Engineer: This site on a dehydrogenase from Bacterioplanes sanyensis is mostly helical, with acidic and amide side chains beside a hydrophobic patch. A binder has to cover the greasy part while giving the polar groups partners in exchange for the water they lose. Ours is a nanobody, and both chains are numbered sequentially, without an antibody scheme.

Target: MSYVLTSRTQYHVELLQQLQQRLQKASEVVPAATLEALEEIIVALQHQQPHAHELGQDWLSTLATHQPQLVPAIERDLFWFFGGSCLHTLTDEEIESFQQLDEQADEAEQAGQPFDRTAVRKALLSR

Starting binder: DVQLQASGGGSVQAGGSLRLSCVASQNIFSKNVAGWYRQVPGSQRERVALIKDDSTYLAGSVEGRFTISRDNAKNSIYLQMNNLKPEDSAVYYCRAYEGRIYWGQGTQVTVSS

The two are predicted to dock like this:
Amino acid sequence: MSYVLTSRTQYHVELLQQLQQRLQKASEVVPAATLEALEEIIVALQHQQPHAHELGQDWLSTLATHQPQLVPAIERDLFWFFGGSCLHTLTDEEIESFQQLDEQADEAEQAGQPFDRTAVRKALLSR
Amino acid sequence: DVQLQASGGGSVQAGGSLRLSCVASQNIFSKNVAGWYRQVPGSQRERVALIKDDSTYLAGSVEGRFTISRDNAKNSIYLQMNNLKPEDSAVYYCRAYEGRIYWGQGTQVTVSS
């Protein structure tokens, strides 16, 4: 990887890569174009391309419209991360939890302290 | 504690416009999700618009007619409402999250046919 990503972006790239692996195992019901677009999003994020979030928003919106059976398999974090029209999919409670998660991440970064996003997410979403 | 003050409501004829404002007592809109909800008596509040970072969501019933925006220098978010319809009549509330949910007091919008 030739670029240094923020820890927040790295986390969501890993979520997308895990999703990609799951979708590749279900390739008989997932169109090849869907997997190709997902790879494009991952690459765009890794290279910090300014259109990466728009690609993700469009991809998730298209899935929700044309392949809604796949939406339950997608981590809710990704709808929050890409934002825009994707926020419609989230409940107000989920939005509150993800906002709090990002607030805690920002506070830790400002304090120069480590932040275990997985552990804090688990605590906030299990409430 | 953060206080949110919503204003800009009023009575207009169908086809008219209004601009709602929500002013926060502190700078909370620059990094926090915020938005507008509306409520008619006897119903639950419904989500009208959200703004997060530079991206926005608008409910389908208002898409193309309403716009949400933010002015961080004024600690404010706005809802520009164009081509208003009688079904847009409601009390409009701004909402923001910072550590917990904050609601504005609400501003009445009444659209006459």

Analyst: Every structure and binding effect here comes from computation, not experiment. Each mutant is compared with the template, the best design so far, which for now is the starting binder.

Engineer: Do histidine in place of Arg95 and arginine in place of Tyr97, both in the binder's CDR3, improve binding?

Analyst: No, predicted binding is far worse. Arg95 forms a salt bridge with target Asp92, and Tyr97 lies against target Glu96, Gln99, Gln100 and Glu103. The mutant has no reliable pose. Histidine is shorter and mostly neutral, and arginine lacks the ring, so either could be responsible.

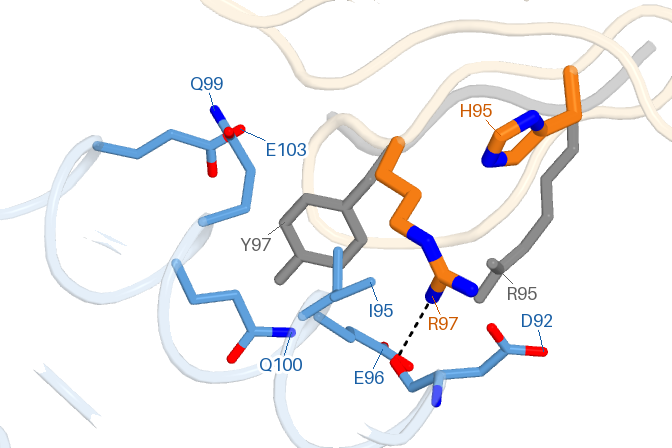
Histidine in place of Arg95 and arginine in place of Tyr97 near target Asp92, Glu96 and Gln99, with old side chains gray, new ones orange and target residues blue. Dashes in these pictures mark polar contacts in a single prediction; some don't hold up in repeat predictions, and the text doesn't count them.

Engineer: What happens with glycine in place of Lys52 and alanine in place of Tyr97?

Analyst: Binding likely falls sharply. Lys52, in the binder's CDR2, rests against target Trp80 and Leu87 and hydrogen-bonds to the Trp80 backbone, despite the like charge of target Arg8 nearby. Both substitutions remove contact surface, and the complex cannot be modelled with confidence.

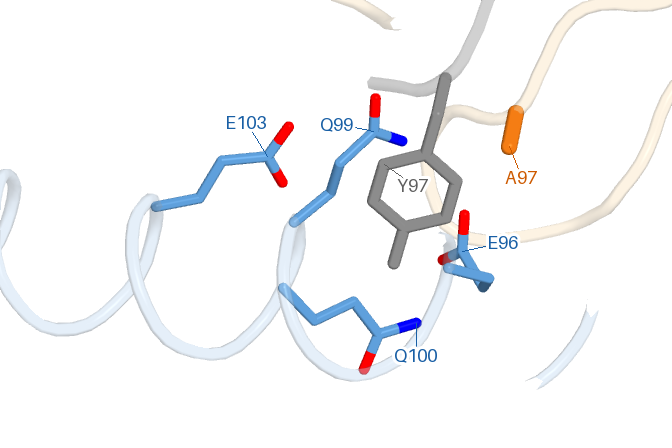
Alanine in place of Tyr97, with target Glu96, Gln99, Gln100 and Glu103.

Engineer: Imagine only alanine in place of Tyr97. How would affinity compare?

Analyst: Predicted affinity is lower than the template's, and the pose is uncertain. A methyl group presumably cannot cover the helix as the ring does. The loss is milder than before, suggesting that glycine at binder position 52 adds its own cost.

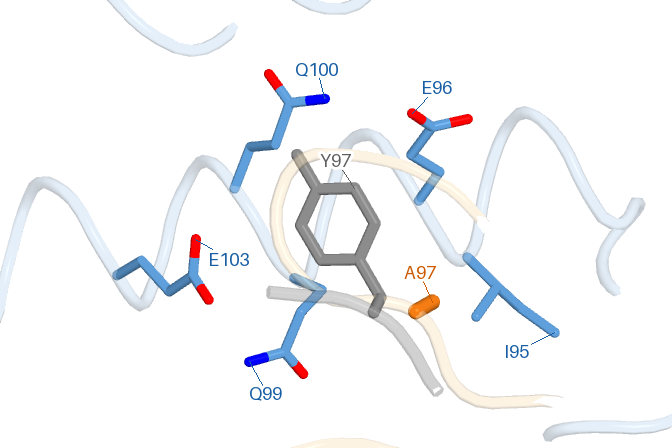
Alanine in place of Tyr97, with target Ile95, Glu96, Gln99 and Glu103.

Engineer: Is it true that asparagine in place of Tyr97 leaves binding unaffected?

Analyst: No, a large drop is predicted, with no dependable pose. An amide might seem suited to the target's glutamines, but polarity apparently cannot replace a broad ring. The contacts don't explain why it fares worse than alanine.

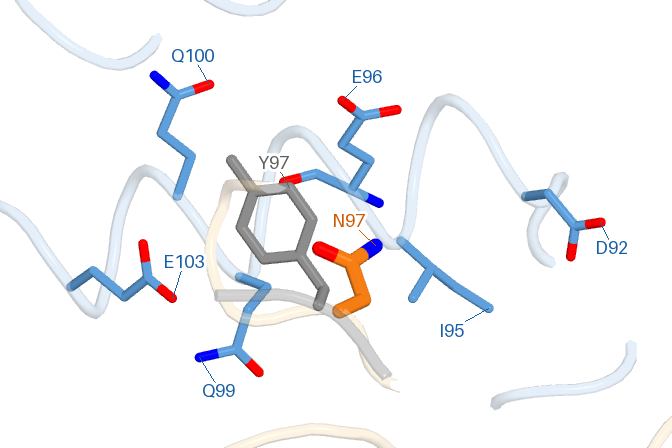
Asparagine in place of Tyr97, overlaid on the template's pose near target Glu96, Gln99 and Gln100.

Engineer: With serine in place of Asn32 and alanine in place of Lys52, would the binder lose grip?

Analyst: Yes, its predicted grip loosens greatly. Asn32, in CDR1, touches and hydrogen-bonds to target Gln99. Serine may fall short of it, and alanine cannot make lysine's side-chain hydrogen bond. No convincing pose emerges, and the two effects cannot be separated.

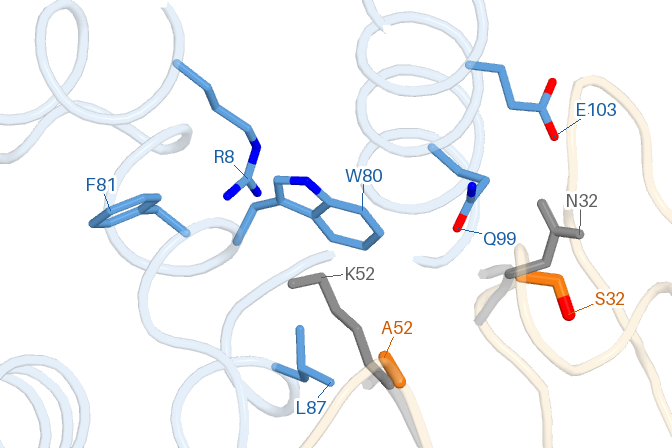
Serine in place of Asn32 and alanine in place of Lys52, overlaid on the template's pose near target Trp80, Leu87 and Gln99.

Engineer: Is binding impaired by proline in place of Leu50?

Analyst: Yes, severely, in the prediction. Leu50, in the binder's CDR2, makes a hydrophobic contact with target Leu87. The mutant's placement is unresolved, but proline has less reach and no backbone NH, so it may both lose that contact and distort the strand.

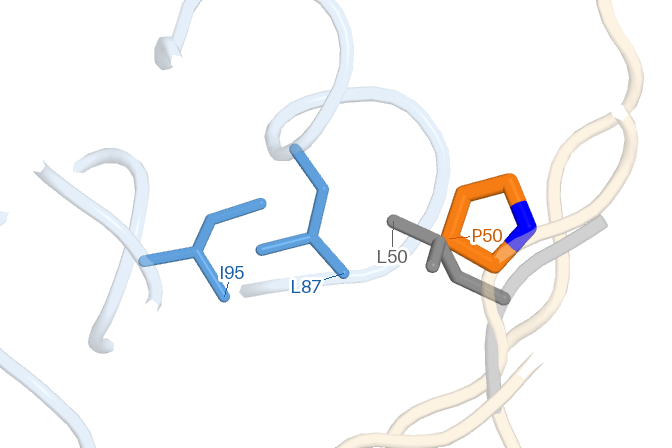
Proline in place of Leu50, with target Leu87 and Ile95.

Engineer: Does arginine in place of Gly99 make the binder bind better?

Analyst: Yes, predicted binding goes up. This CDR3 glycine offers only a backbone hydrogen bond to target Glu103. Arginine keeps it and adds a salt bridge to target Glu107, a helical turn further along, which probably explains the gain. This mutant becomes the template.

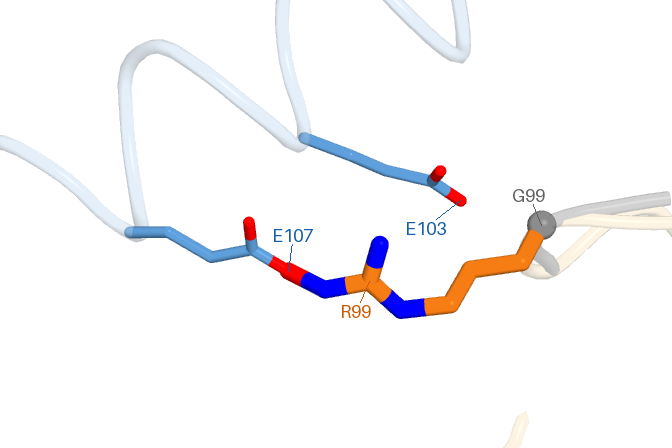
Arginine in place of Gly99, with target Glu103 and Glu107.

Engineer: What happens with tyrosine in place of Asn32?

Analyst: Binding likely goes down. The ring touches target Gln99 and Glu103, but the hydrogen bond to Gln99 disappears. Binder Tyr97 also trades its contacts with target Gln100, including a hydrogen bond, and Glu103 for one with Ile95. The added bulk may be displacing it, at a cost that a regained salt bridge from binder Arg95 to target Asp92 doesn't cover.

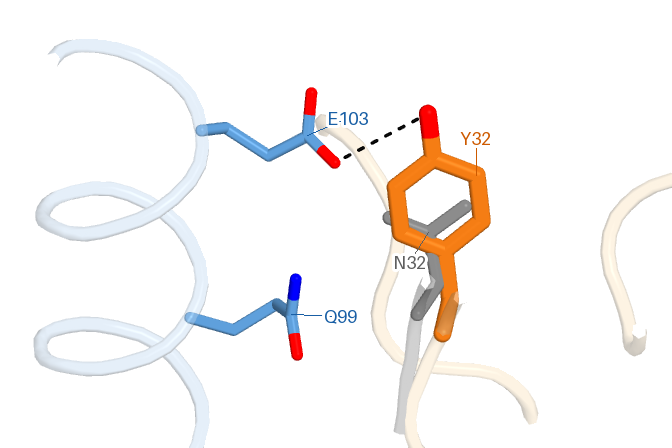
Tyrosine in place of Asn32, with target Gln99 and Glu103.

Engineer: Suppose we have tryptophan in place of Tyr57 and valine in place of Tyr97. How does affinity compare?

Analyst: It is expected to be lower. At CDR2 position 57, tryptophan still contacts target His88 but loses tyrosine's hydrogen bond to it. Valine keeps target Glu96 and Gln99 but misses Gln100 and Glu103. Binder Lys52 also loses its hydrogen bond, so several losses could contribute.

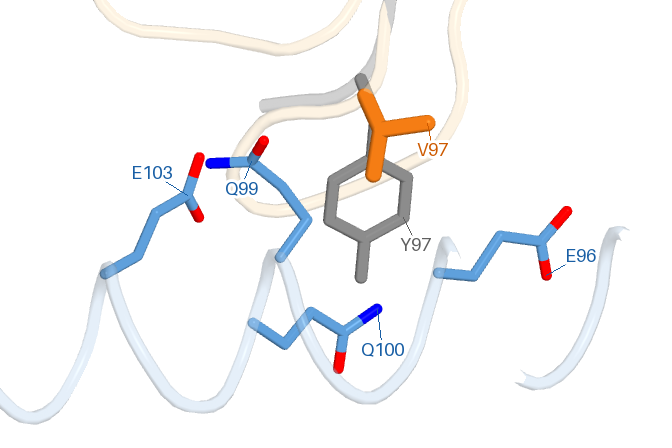
Valine in place of Tyr97, with target Glu96, Gln99, Gln100 and Glu103.

Engineer: Would isoleucine in place of Leu50 and threonine in place of Tyr97 leave binding unchanged?

Analyst: No, predicted binding drops steeply. Isoleucine, branched closer to the backbone than leucine, only grazes target Leu87 and Ile95. Threonine retains just Gln99 of the ring's target partners, and binder Ser55 loses its hydrogen bond to the backbone of target Gly84. Both sides of the interface seem to fit less closely.

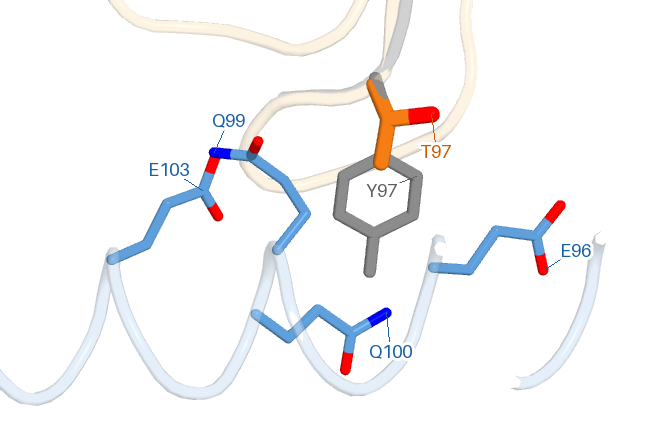
Threonine in place of Tyr97, with target Glu96, Gln99, Gln100 and Glu103.

Engineer: Would histidine in place of Lys52 and glycine in place of Arg99 cost the binder its grip?

Analyst: Its grip is predicted to loosen. Histidine still touches target Trp80 but loses the hydrogen bond and the Leu87 contact. Glycine gives up the salt bridge to target Glu107 and scarcely reaches Glu103. Since that reverses the earlier gain, histidine's own cost is unclear.

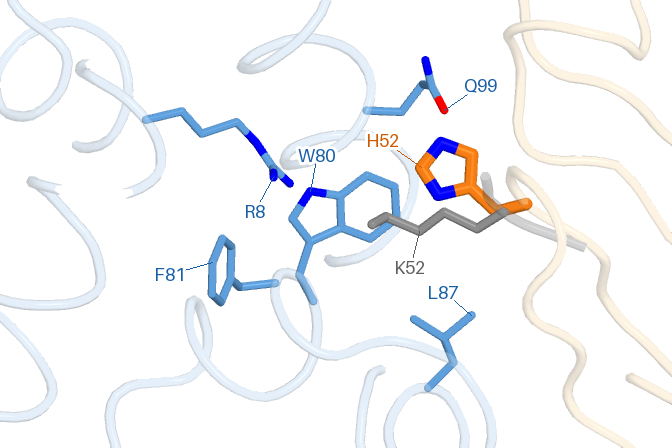
Histidine in place of Lys52, with target Arg8, Trp80 and Leu87.

Engineer: Does valine in place of Arg99 impair binding?

Analyst: Yes, the predicted loss is large, and the pose becomes unreliable. Valine cannot pair with target Glu107. Neither can glycine, which does hold a pose, so valine's branching may also hinder the backbone's approach to target Glu103.

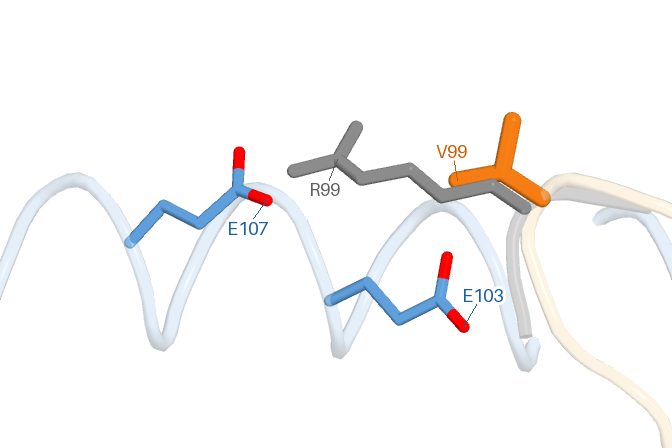
Valine in place of Arg99, overlaid on the template's pose near target Glu103 and Glu107.

Engineer: Does valine in place of Lys52 improve binding?

Analyst: No, modelled binding is much worse, with no trustworthy pose. Removing a positive charge near target Arg8 sounds helpful, but lysine's long chain against target Trp80 and Leu87, and its hydrogen-bonding tip, seem to matter more.

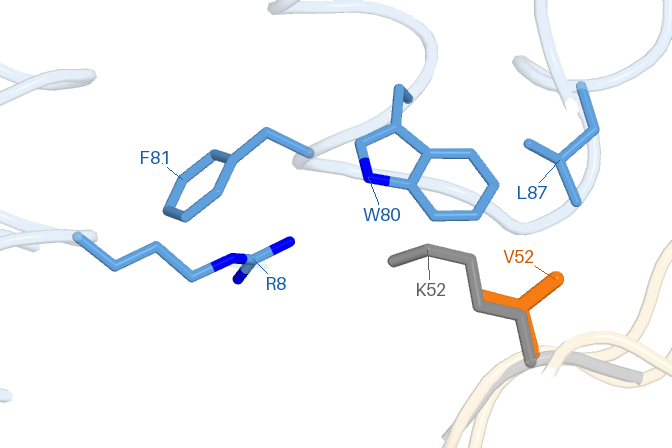
Valine in place of Lys52, overlaid on the template's pose near target Arg8, Trp80 and Leu87.

Engineer: What becomes of binding with glutamate in place of Arg95?

Analyst: It likely falls a long way. In this template, Arg95 pairs with target Glu96. Glutamate finds no lasting partner, probably repelled by target Asp92 and Glu96. Binder Val33 and Tyr97 also lose touch with target Gln99, and binder Lys52 loses its hydrogen bond.

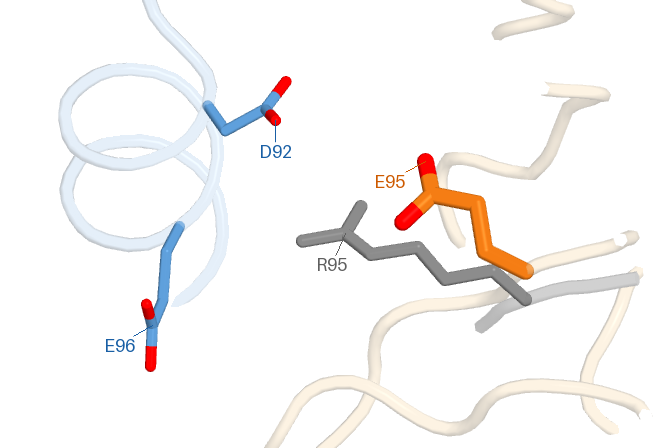
Glutamate in place of Arg95, with target Asp92 and Glu96.

Engineer: Imagine tryptophan in place of Leu50 and asparagine in place of Tyr97. Where would affinity stand?

Analyst: Far below the template's, by prediction, with no settled pose. Tryptophan could crowd target Leu87, where leucine fits. But asparagine alone was very costly in the starting binder, so this says little about tryptophan.

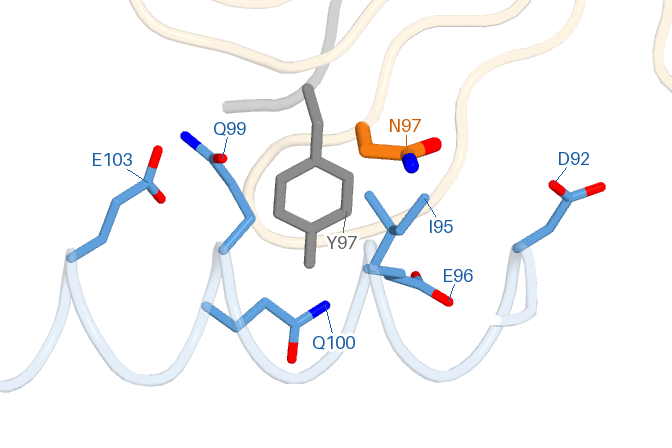
Asparagine in place of Tyr97, with target Asp92, Glu96, Gln99 and Gln100.

Engineer: Is binding unaffected by phenylalanine in place of Leu50, again with asparagine in place of Tyr97?

Analyst: No, it is expected to drop heavily, and the pose is again doubtful. Phenylalanine is hydrophobic enough for target Leu87, but losing the tyrosine's contacts along the helix could mask whatever it does.

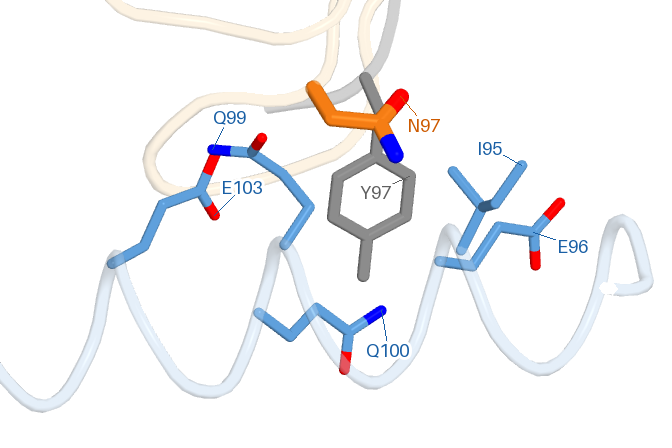
Asparagine in place of Tyr97, with target Ile95, Glu96, Gln99 and Glu103.

Engineer: Would the binder lose grip with just threonine in place of Tyr97?

Analyst: Yes, its computed grip is much weaker. Threonine reaches only target Glu96, and binder Lys52 and Ser55 lose their hydrogen bonds to the target's backbone. New contacts from binder Lys31 to target Gln99 and binder Arg95 to target Asp92 don't compensate. The ring seems to help seat the whole nanobody, and the earlier loss with threonine can be explained without isoleucine.

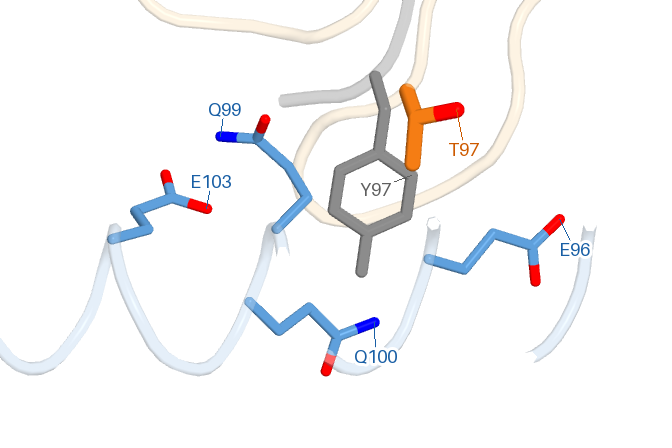
Threonine in place of Tyr97, with target Glu96, Gln99, Gln100 and Glu103.

Engineer: Is binding impaired by arginine in place of Glu98 and valine in place of Ile101?

Analyst: Not at all; it is predicted to be greatly enhanced. These CDR3 contacts hardly change: arginine, like glutamate, only brushes target Glu103, and valine, like isoleucine, rests against target Glu96. Binder Asn32 moves its hydrogen bond from target Gln99 to Glu103. Exchanging a negative charge for a positive one near an acidic helix plausibly helps, though neither substitution appears alone. This mutant becomes the template.

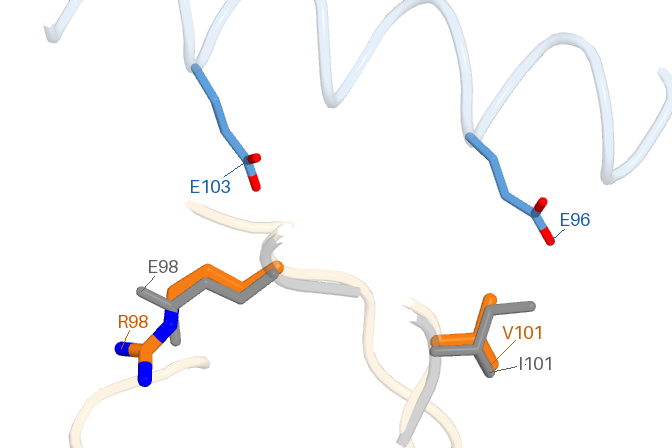
Arginine in place of Glu98 and valine in place of Ile101, with target Glu96 and Glu103.

Engineer: Do glutamine in place of Tyr97 and proline in place of Val101 improve binding?

Analyst: No, predicted binding is worse. Glutamine touches target Glu96 and Gln99 but loses the contact and hydrogen bond with Gln100. Proline keeps the contact with target Glu96, while binder Arg99 loses its backbone hydrogen bond to target Glu103. Either the missing ring or a stiffer loop could be responsible.

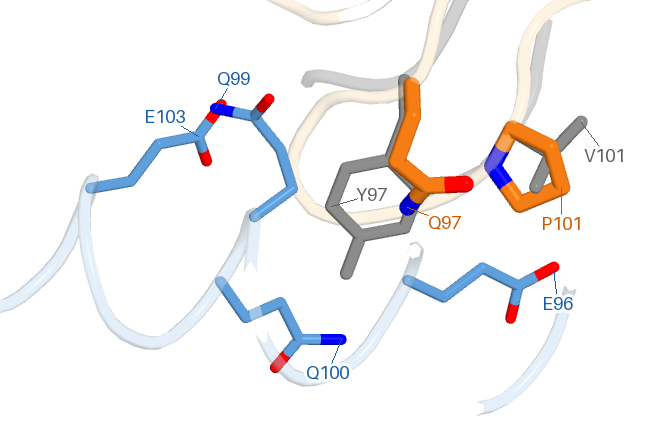
Glutamine in place of Tyr97 and proline in place of Val101, with target Glu96, Gln99, Gln100 and Glu103.

Engineer: Which design comes out best overall?

Analyst: The one with arginine in place of Glu98, arginine in place of Gly99 and valine in place of Ile101. It has a confidently modelled interface and is predicted to bind far better than the starting binder.

Final binder: DVQLQASGGGSVQAGGSLRLSCVASQNIFSKNVAGWYRQVPGSQRERVALIKDDSTYLAGSVEGRFTISRDNAKNSIYLQMNNLKPEDSAVYYCRAYRRRVYWGQGTQVTVSS

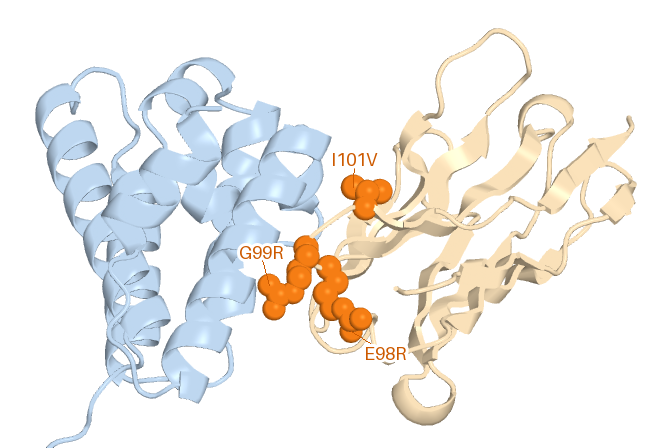
The whole final complex, with the target pale blue, the binder pale orange and side chains that differ from the start as orange spheres.

Engineer: So what does this target want from a binder?

Analyst: The predictions favor a positively charged CDR3 along the acidic helix. Binder Arg95 pairs with target Asp92 or Glu96, and binder Arg99 with target Glu107. Arg98 and Val101 are favored as a pair. Binder position 97 wants tyrosine's broad ring across target Glu96, Gln99 and Gln100, since every mutant replacing it fares worse.

At the hydrophobic patch, they favor keeping binder Leu50 against target Leu87, and the long, hydrogen-bonding Lys52 beside target Trp80. Binder Asn32 and Tyr57 supply hydrogen bonds that the larger replacements lose. Binder Val33 covers target Trp80 and Ile95, Ser55 bonds to the target's backbone, and framework Tyr37 and Arg47 hold target Asp92, though none of these four is varied.

In the binder, the predictions argue against an acid at position 95, smaller side chains at 52 or 97, proline at 50, a bulky ring at 32 and valine at 99.